# Antibody replacements against a polymer-forming cytoskeletal protein

The target is a polymer-forming cytoskeletal protein from Verrucomicrobiota, possibly a single domain of it.

Target sequence: MKSAEKMCLMPGCELRGEIFAKEDGWVGGRFFGTMVVSGRLVLSRSAEVQGILVAGSMDVELGARVQGMCFIGPQGITEWKRYRETRSSE

The binder is an antibody Fv, numbered sequentially along each chain.

Starting design: VH: QVQLVQSGAEVKKPGASVKVSCKASGYNFLSSLIHWVRQAPGQGLEWMGTIVPGFDYTNYAQKFQGRVSMTRDTSTSTVYMELSSLRYEDTAVYYCARDKVDIIGDTVINTPSGDVYWGQGTLVTVSS VL: QSVLTQPASVSGSPGQSITISCTGTSSEVGNLNFVSWYQQHPGKAPKLMIYEVSKRPSGVSSRFSGSKSGNTASLTISGLQAEDEADYYCFSYTLLGDYVFGGGTKLTVL

Structure prediction before any mutation:
Amino acid sequence: MKSAEKMCLMPGCELRGEIFAKEDGWVGGRFFGTMVVSGRLVLSRSAEVQGILVAGSMDVELGARVQGMCFIGPQGITEWKRYRETRSSE
Amino acid sequence: QVQLVQSGAEVKKPGASVKVSCKASGYNFLSSLIHWVRQAPGQGLEWMGTIVPGFDYTNYAQKFQGRVSMTRDTSTSTVYMELSSLRYEDTAVYYCARDKVDIIGDTVINTPSGDVYWGQGTLVTVSS
Amino acid sequence: QSVLTQPASVSGSPGQSITISCTGTSSEVGNLNFVSWYQQHPGKAPKLMIYEVSKRPSGVSSRFSGSKSGNTASLTISGLQAEDEADYYCFSYTLLGDYVFGGGTKLTVL
């Protein structure tokens, strides 16, 4: 029953906001904001991303455009939370 | 009908903590993003943080890191904001505000929406 | 904490149009279409007037419009009425992951 539980932002689509995905994610469109993917995030060649990307792992195809901060790895969410906590010092 | 009802006014001493509740009704609690916003007397609105009940995610303003905690209880459709180590300047009206989120499969999507509702506000007074 | 810059006050006469500005950095305003505008009457909770720069929620008068140019968002109120006298706040989600209010603008209707 666990077939299509991954997030998919298709080429030609644009999303501005926050995305919280509990499994994997795939991006072929344009995204602006914060994206938190618990599993594997794939940025395809047509992807354009600005903002914050948090993922368990990330594959970036040649041609993808990424601008901003990335918190990637098994501790990605933890590192994101720590960044937010420590930057509050000033 | 969507409604956010906050707990009543509180008077606290410096150094204490306060916990304000915000009970949601008339809507799917998990399809929500809740902001906590405060307003000191005669001052502007100040964003304190955001909780996403459907993903168990919190995001606190830098100013409040280490002093604020936001939690949820899905069984009562209630969110809480706790502010510790209170100071005189924490005297303010505290609001919860709900923005609609979309859920597609296991994914929570928060985009700007026109479906925003505010609680009535909770006055917290810090005095000796 | 970062604050979007708004004029402290603006004024106008009934029937006129006024514009309230909200200026931030490119990460706060320029590259994002998240800017919202809230109206607040004394003693009341804020009310959403504009979201996503220029969209009006259901039930908000078409006299209220929003726009953005560069790093400045603008709220325009046409056909000014006495009931429009209130405080107005811009609000935005930033690419740094924070939400931020403007300092607020007191609108006086003369």
């Amino acid at each position: 029953m666990k077939s299509a539980e991954k997030m998919c932002l298709m080429p030609g689509c644009e999303l501005r906001g926050e995305i919280f995905a509990k499994e994997d994610g795939w991006v072929g469109g344009r995204f602006f904001g914060t994206m938190v993917v618990s599993g594997r995030l794939v940025l395809s060649r047509s992807a354009e991303v600005q903002g914050i990307l948090v993922a368990g792992s990330m594959d970036v195809e040649l041609g993808a455009r990424v601008q901003g901060m990335c918190f990637i790895g098994p501790q990605g969410i933890t590192e994101w939370k720590r960044y937010r906590e420590t930057r509050s010092s000033e | 009908q969507v409604q956010l009802v906050q707990s009543g006014a509180e008077v606290k001493k410096p150094g204490a903590s306060v916990k304000v509740s915000c009970k949601a009704s008339g809507y799917n609690f998990l399809s929500s993003l809740i902001h906590w916003v405060r307003q000191a007397p005669g001052q502007g609105l100040e964003w304190m943080g955001t909780i996403v009940p459907g993903f168990d995610y919190t995001n606190y303003a830098q100013k409040f890191q280490g002093r604020v905690s936001m939690t949820r209880d899905t069984s009562t459709s209630t969110v809480y904001m706790e502010l510790s180590s209170l100071r005189y300047e924490d005297t303010a009206v505290y609001y919860c505000a709900r923005d609609k989120v979309d859920i597609i499969g296991d994914t929570v999507i928060n985009t700007p929406s026109g479906d925003v509702y505010w609680g009535q506000g909770t006055l917290v007074t810090v005095s000796s | 904490q970062s604050v979007l810059t708004q004029p402290a006050s603006v004024s106008g006469s009934p029937g006129q149009s006024i514009t309230i500005s909200c200026t931030g950095t490119s990460s706060e305003v320029g590259n994002l279409n998240f800017v919202s505008w809230y109206q607040q009457h004394p003693g009341k909770a804020p009310k959403l007037m504009i979201y996503e720069v220029s969209k009006r929620p259901s039930g908000v008068s078409s006299r209220f419009s929003g726009s953005k140019s560069g790093n400045t968002a603008s709220l325009t109120i046409s056909g000014l009425q006495a009931e429009d006298e209130a405080d107005y706040y811009c609000f935005s989600y930033t690419l740094l992951g924070d939400y931020v209010f403007g300092g607020g603008t007191k609108l006086t209707v003369l």

The site spans target strands carrying Arg16, Glu18, Phe20 and Thr34, and a helical stretch carrying Trp80, Arg84 and Arg87. Below, binder residues are marked heavy or light, and unmarked residues are the target's. All structures and outcomes here are computed, not measured.

## Heavy Asn59 to Trp, light Asn33 to Gln

Is this pair predicted to help binding, hinder it, or neither?

Result: A large hindrance. In the starting design, heavy Asn59 hydrogen-bonds to Arg84 and light Asn33 rests against Arg16. The candidate cannot be placed reliably. Tryptophan may be too bulky, but either replacement could be responsible.

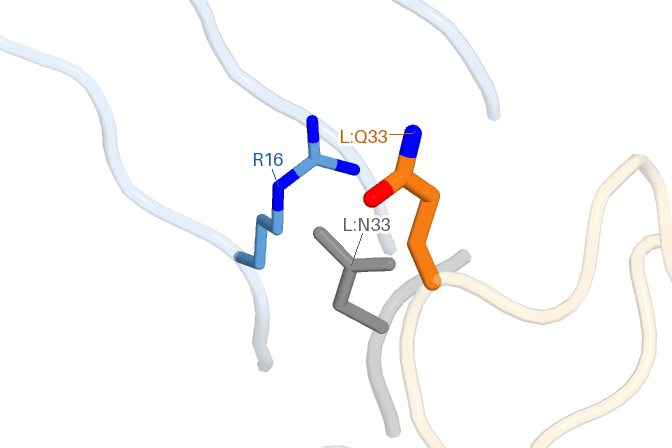
Light Asn33 to Gln near Arg16, overlaid on the earlier pose, with the old side chain gray, the new orange and target residues blue. In every panel, a dashed line is a polar contact in that particular model; only those that persist from model to model count as bonds in the text.

## Light Phe34 to Asp

Is the light Asp34 candidate a stronger or weaker predicted binder than the incumbent, the best design so far?

Result: Weaker. The ring lies against Arg16 and Gly17, whereas aspartate makes no lasting contact, and light Asn31 loses its backbone hydrogen bond to Arg16. A negative charge near arginine apparently cannot substitute for that packing.

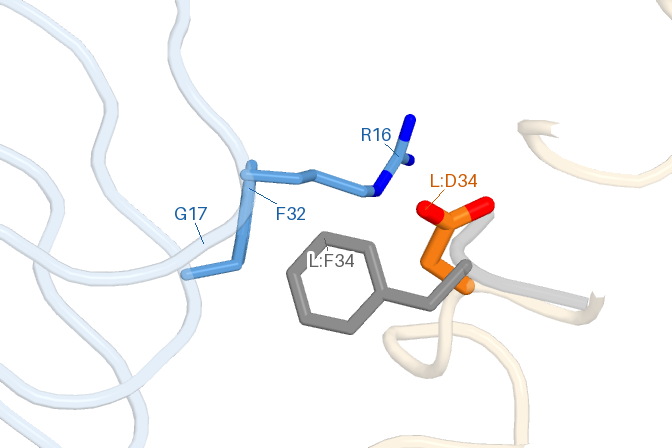
Light Phe34 to Asp, with Arg16, Gly17 and Phe32.

## Heavy Phe55 to Met, light Leu95 to Ile

Is this candidate expected to bind more strongly?

Result: No, more weakly. Heavy Phe55 covers Phe20, Ala21, Lys22 and Val36, while methionine reaches only Phe20. Light Ile95 gives up Gln50 and Gly51 and merely grazes Ile52. Both replacements stay hydrophobic, suggesting that shape matters too.

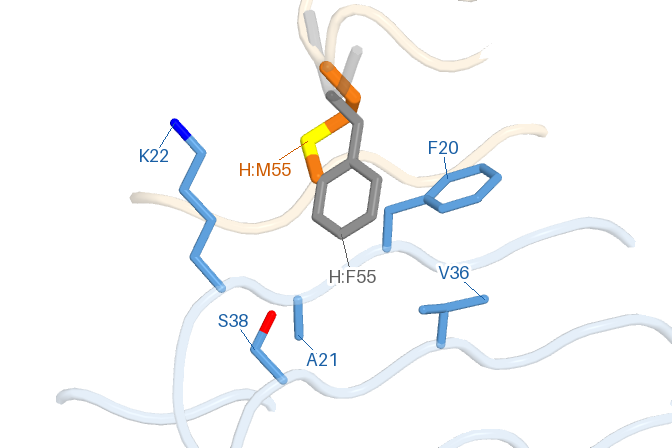
Heavy Phe55 to Met, with Phe20, Ala21, Lys22 and Val36.

## Heavy Thr107 to Leu, light Leu95 to Glu

What is your verdict on predicted binding: a help, a hindrance, or neither?

Result: A large hindrance. The incumbent sets heavy Thr107 against Met7 and Ala21, and light Leu95 against Gln50 and Gly51. No dependable arrangement emerges for the candidate, perhaps because added bulk or charge disturbs these patches.

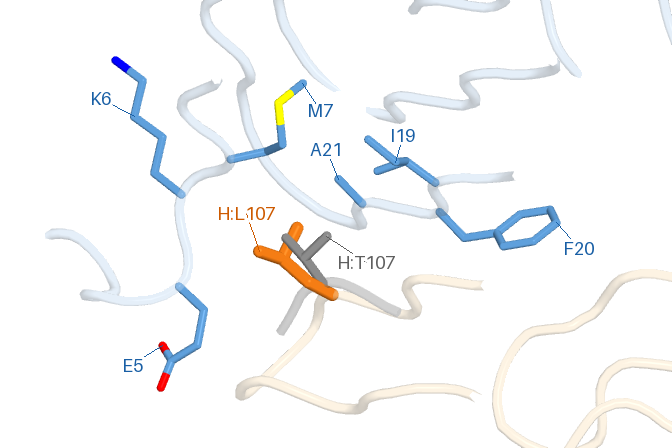
Heavy Thr107 to Leu, with Met7, Ala21 and their neighbors.

## Heavy Thr107 to Val, light Gly97 to Leu

Is modelled binding stronger or weaker than the incumbent's?

Result: Much weaker. Valine removes a hydroxyl beside Met7 and Ala21, and leucine adds bulk where light Gly97 skims Thr34, Ile52 and Arg84. Crowding is plausible, but the candidate's position is too uncertain to tell.

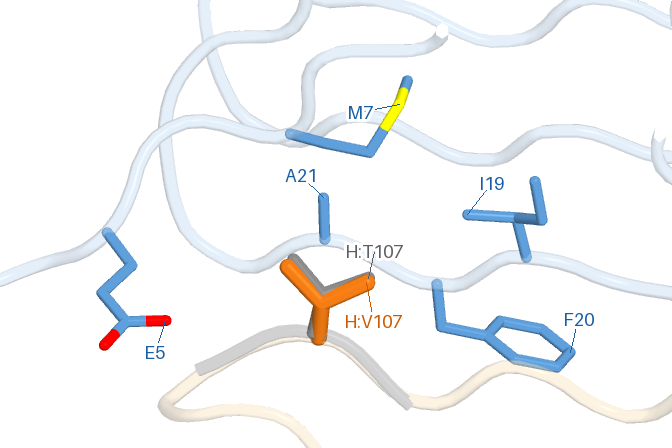
Heavy Thr107 to Val, with Met7, Phe20 and Ala21.

## Heavy Tyr57 to Arg, light Phe34 to Thr

Does this pair make a stronger predicted binder?

Result: No, a far weaker one. Two rings disappear, one from Phe20 and Trp80, the other from Arg16 and Gly17, and no trustworthy complex forms. Losing either aromatic surface could explain this.

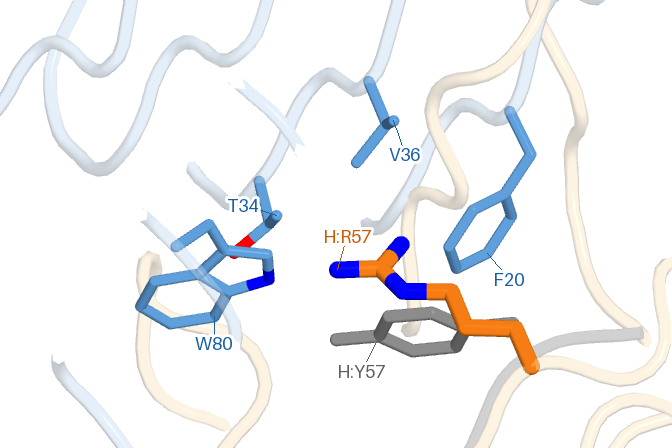
Heavy Tyr57 to Arg, overlaid on the earlier pose, with Phe20 and Trp80.

## Heavy Phe55 to Thr

Should heavy Phe55 to Thr help computed binding, hinder it, or neither?

Result: A large hindrance. This replacement alone leaves the binder without a convincing placement. Threonine is probably too small and polar to cover Phe20, Ala21, Lys22 and Val36 as the ring does.

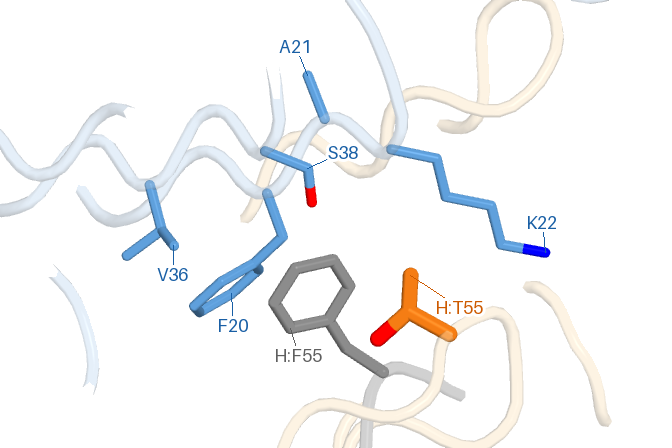
Heavy Phe55 to Thr, with Phe20, Ala21, Lys22 and Val36.

## Heavy Tyr57 to Phe, light Asp98 to Ser

Is this candidate a stronger or weaker predicted binder than the incumbent?

Result: Stronger, and both replacements carry forward. Heavy Phe57 still meets Phe20 and Trp80, while light Ser98 forfeits salt bridges to Arg84 and Arg87. Shedding a hydroxyl may suit the aromatic patch, though neither replacement is tested alone.

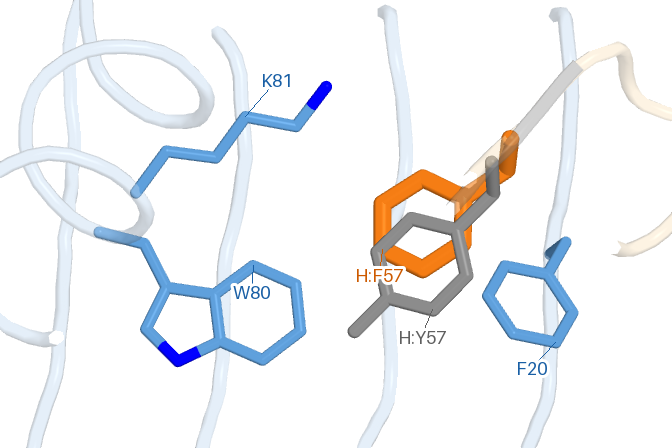
Heavy Tyr57 to Phe, with Phe20, Trp80 and Lys81.

## Light Tyr93 to Lys

Is the light Lys93 candidate predicted to bind more strongly?

Result: Yes, and it becomes the incumbent. Lysine loses tyrosine's contact with Gly33 but keeps the Glu18 packing and Thr34 hydrogen bond. Its new salt bridge to Glu18 may contribute, as may fresh contacts from light Leu96 to Trp80 and Arg87.

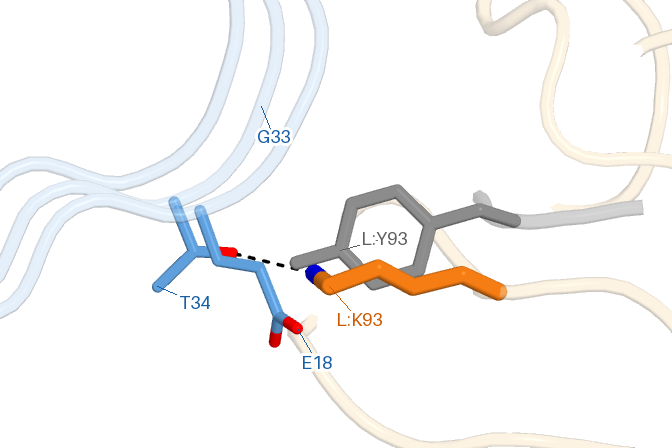
Light Tyr93 to Lys, with Glu18, Gly33 and Thr34.

## Light Leu95 to Ser, light Gly97 to Phe

For modelled binding, is this pair a help, a hindrance, or neither?

Result: A large hindrance. The binder shifts: light position 95 moves from Gly51 to Arg84, light Phe97 only brushes Glu18, and heavy-chain contacts with Phe20, Ala21 and Lys22 are lost. The loop may need leucine's packing, glycine's compactness, or both.

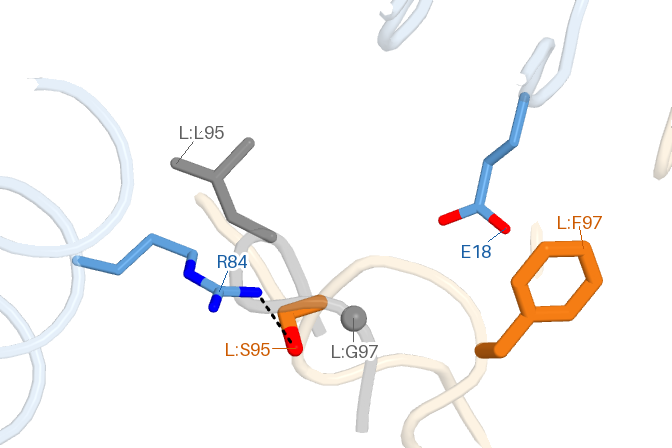
Light Leu95 to Ser and Gly97 to Phe, with Glu18 and Arg84, the old binder overlaid on the new pose.

## Light Lys93 to Leu, light Ser98 to Asp

Is binding expected to be stronger or weaker than the incumbent's?

Result: Stronger, and both replacements are kept. Light Leu93 stays against Glu18 without lysine's salt bridge or hydrogen bond, so a positive charge seems dispensable there. Light Asp98 restores the bridges to Arg84 and Arg87. Nearby, light Leu32 reaches Phe32 and light Leu95 gains a backbone hydrogen bond to Thr34. The credit cannot be divided.

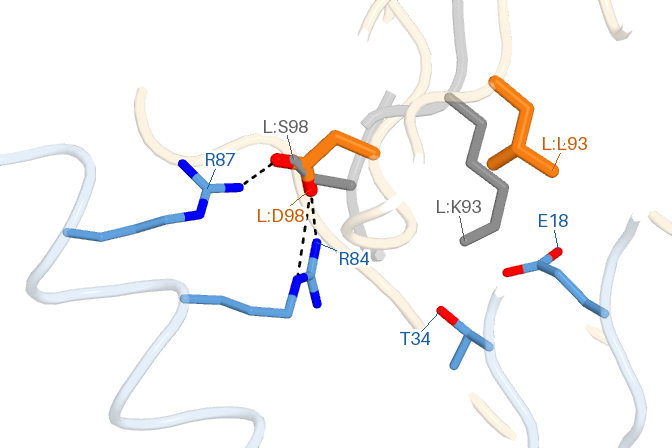
Light Lys93 to Leu and Ser98 to Asp, with Glu18, Thr34, Arg84 and Arg87.

## Light Glu28 to Asp, light Asn33 to Tyr

Is this candidate a stronger predicted binder?

Result: No, about equal, so the incumbent stays. Light position 28, previously unengaged, forms a salt bridge with Arg87, and light Tyr33 covers Arg16 and Phe32. Light Asn31 and light Leu32 lose their hold on those same two residues, possibly cancelling the gains.

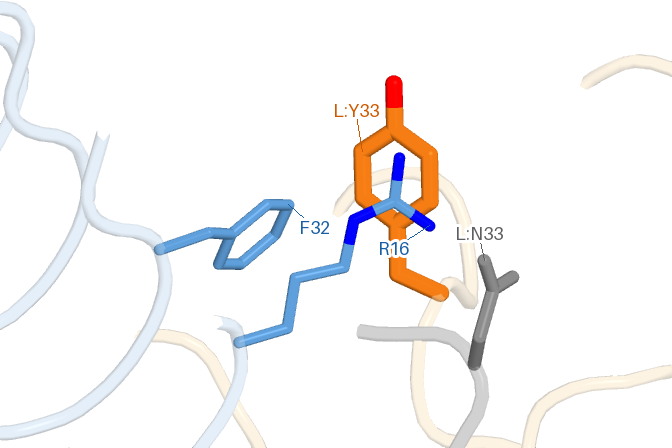
Light Asn33 to Tyr, with Arg16 and Phe32.

## Heavy Pro112 to Phe, light Asn33 to Tyr

Do these replacements help predicted binding, hinder it, or neither?

Result: They hinder it. Both original residues only graze Arg16. Heavy Phe112 now meets Gly17 and light Tyr33 lies against Arg16, but light-chain backbone hydrogen bonds to Arg16 and Thr34 disappear. Proline's rigidity may be worth more than the added packing.

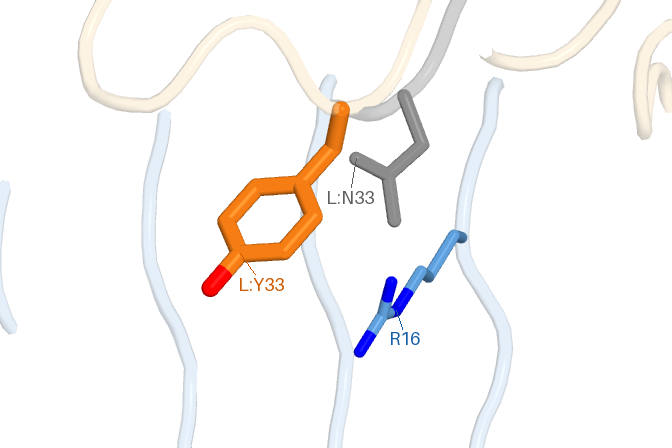
Light Asn33 to Tyr, with Arg16.

## Heavy Asp102 to Phe, light Asn33 to Tyr

Is computed binding stronger or weaker than the incumbent's?

Result: Weaker. Light Tyr33 lies against Arg16 and Phe32, while heavy position 102 makes no consistent target contact before or after. The contacts do not explain the decline.

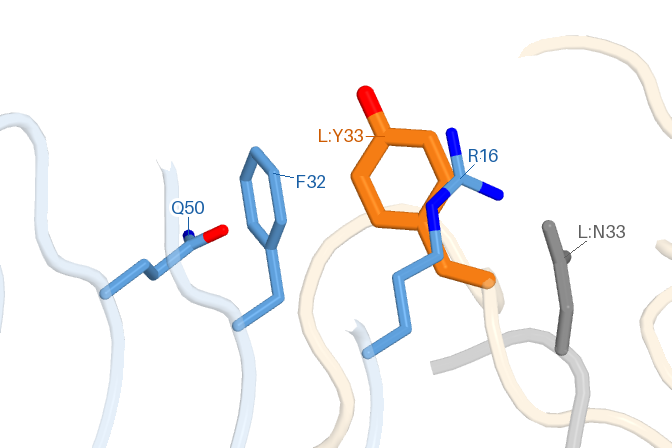
Light Asn33 to Tyr, with Arg16, Phe32 and Gln50.

## Heavy Phe55 to Lys, heavy Asp106 to His

Is this candidate expected to be a stronger binder?

Result: No, a much weaker one. Its placement is unreliable. Lysine puts a charge where the ring covers Phe20 and Val36, and histidine removes a negative charge beside Lys22. Lost packing and repulsion from Lys22 are both plausible causes.

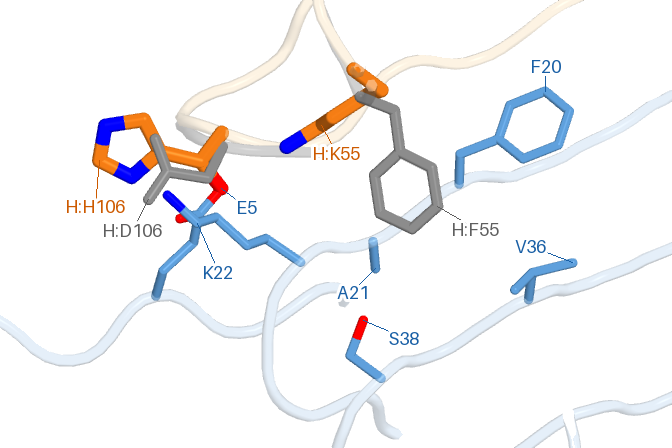
Heavy Phe55 to Lys and Asp106 to His, with Phe20, Lys22 and Val36.

## Light Asn31 to Gly, light Asn33 to Tyr

What is your verdict on this pair for predicted binding: help, hindrance, or neither?

Result: Neither, really, and the incumbent stays. Light Gly31 lacks the backbone hydrogen bond to Arg16, while light Tyr33 and light Phe34 settle against that arginine. The exchange appears roughly even.

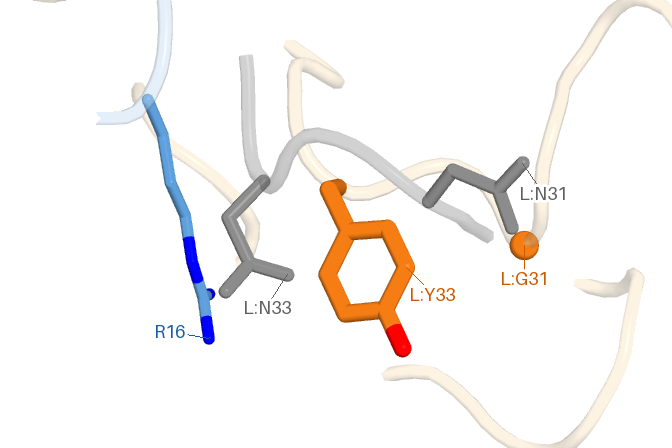
Light Asn31 to Gly and Asn33 to Tyr, with Arg16.

## Light Asn33 to Tyr

Is the light Tyr33 candidate a stronger or weaker predicted binder than the incumbent?

Result: Neither, about on par, and it is not kept. Tyrosine covers Arg16 and Phe32 as light Asn31 and light Leu32 lose those contacts. Its neutrality alone suggests that the heavy replacements at 112 and 102 account for their candidates' declines.

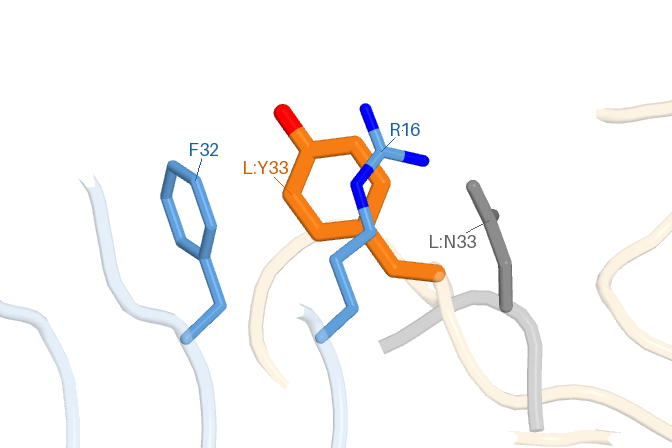
Light Asn33 to Tyr, with Arg16 and Phe32.

## The overall best design

The best design carries heavy Tyr57 to Phe and light Tyr93 to Leu, with light Asp98 restored. Its predicted binding is far better than the starting design's, and its interface is modelled with confidence.

Final design: VH: QVQLVQSGAEVKKPGASVKVSCKASGYNFLSSLIHWVRQAPGQGLEWMGTIVPGFDFTNYAQKFQGRVSMTRDTSTSTVYMELSSLRYEDTAVYYCARDKVDIIGDTVINTPSGDVYWGQGTLVTVSS VL: QSVLTQPASVSGSPGQSITISCTGTSSEVGNLNFVSWYQQHPGKAPKLMIYEVSKRPSGVSSRFSGSKSGNTASLTISGLQAEDEADYYCFSLTLLGDYVFGGGTKLTVL

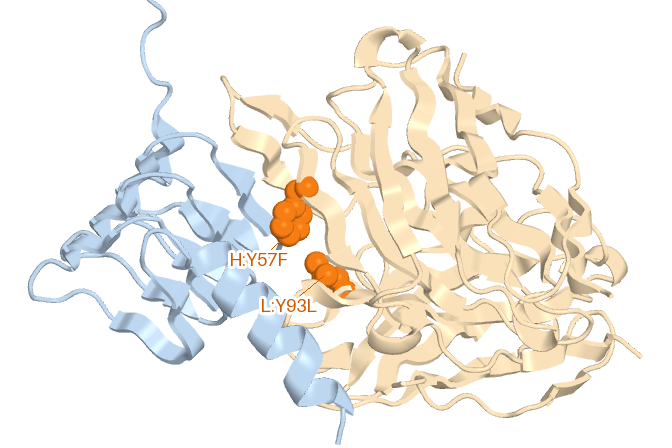
The final complex, target pale blue and binder pale orange, with side chains that differ from the start as orange spheres.

## What this target wants

The predictions favor aromatic cover around Phe20: heavy Phe55, which also reaches Val36, and heavy Phe57, which also reaches Trp80. Heavy Val108 and heavy Asn110 pair with the target's backbone, though neither is varied. On the light chain, the favored combination is a hydrophobic leucine at 93 against Glu18 and an acidic aspartate at 98 facing Arg84 and Arg87, with light Phe34 retained by Gly17.

The predictions disfavor small polar or charged replacements for the rings of heavy Phe55 and light Phe34. Evidence from paired replacements, which is less certain, favors keeping heavy Asn59, Asp102, Thr107 and Pro112, and light Leu95 and Gly97. Extra aromatic bulk at light position 33 only trades one set of contacts for another, with no predicted gain.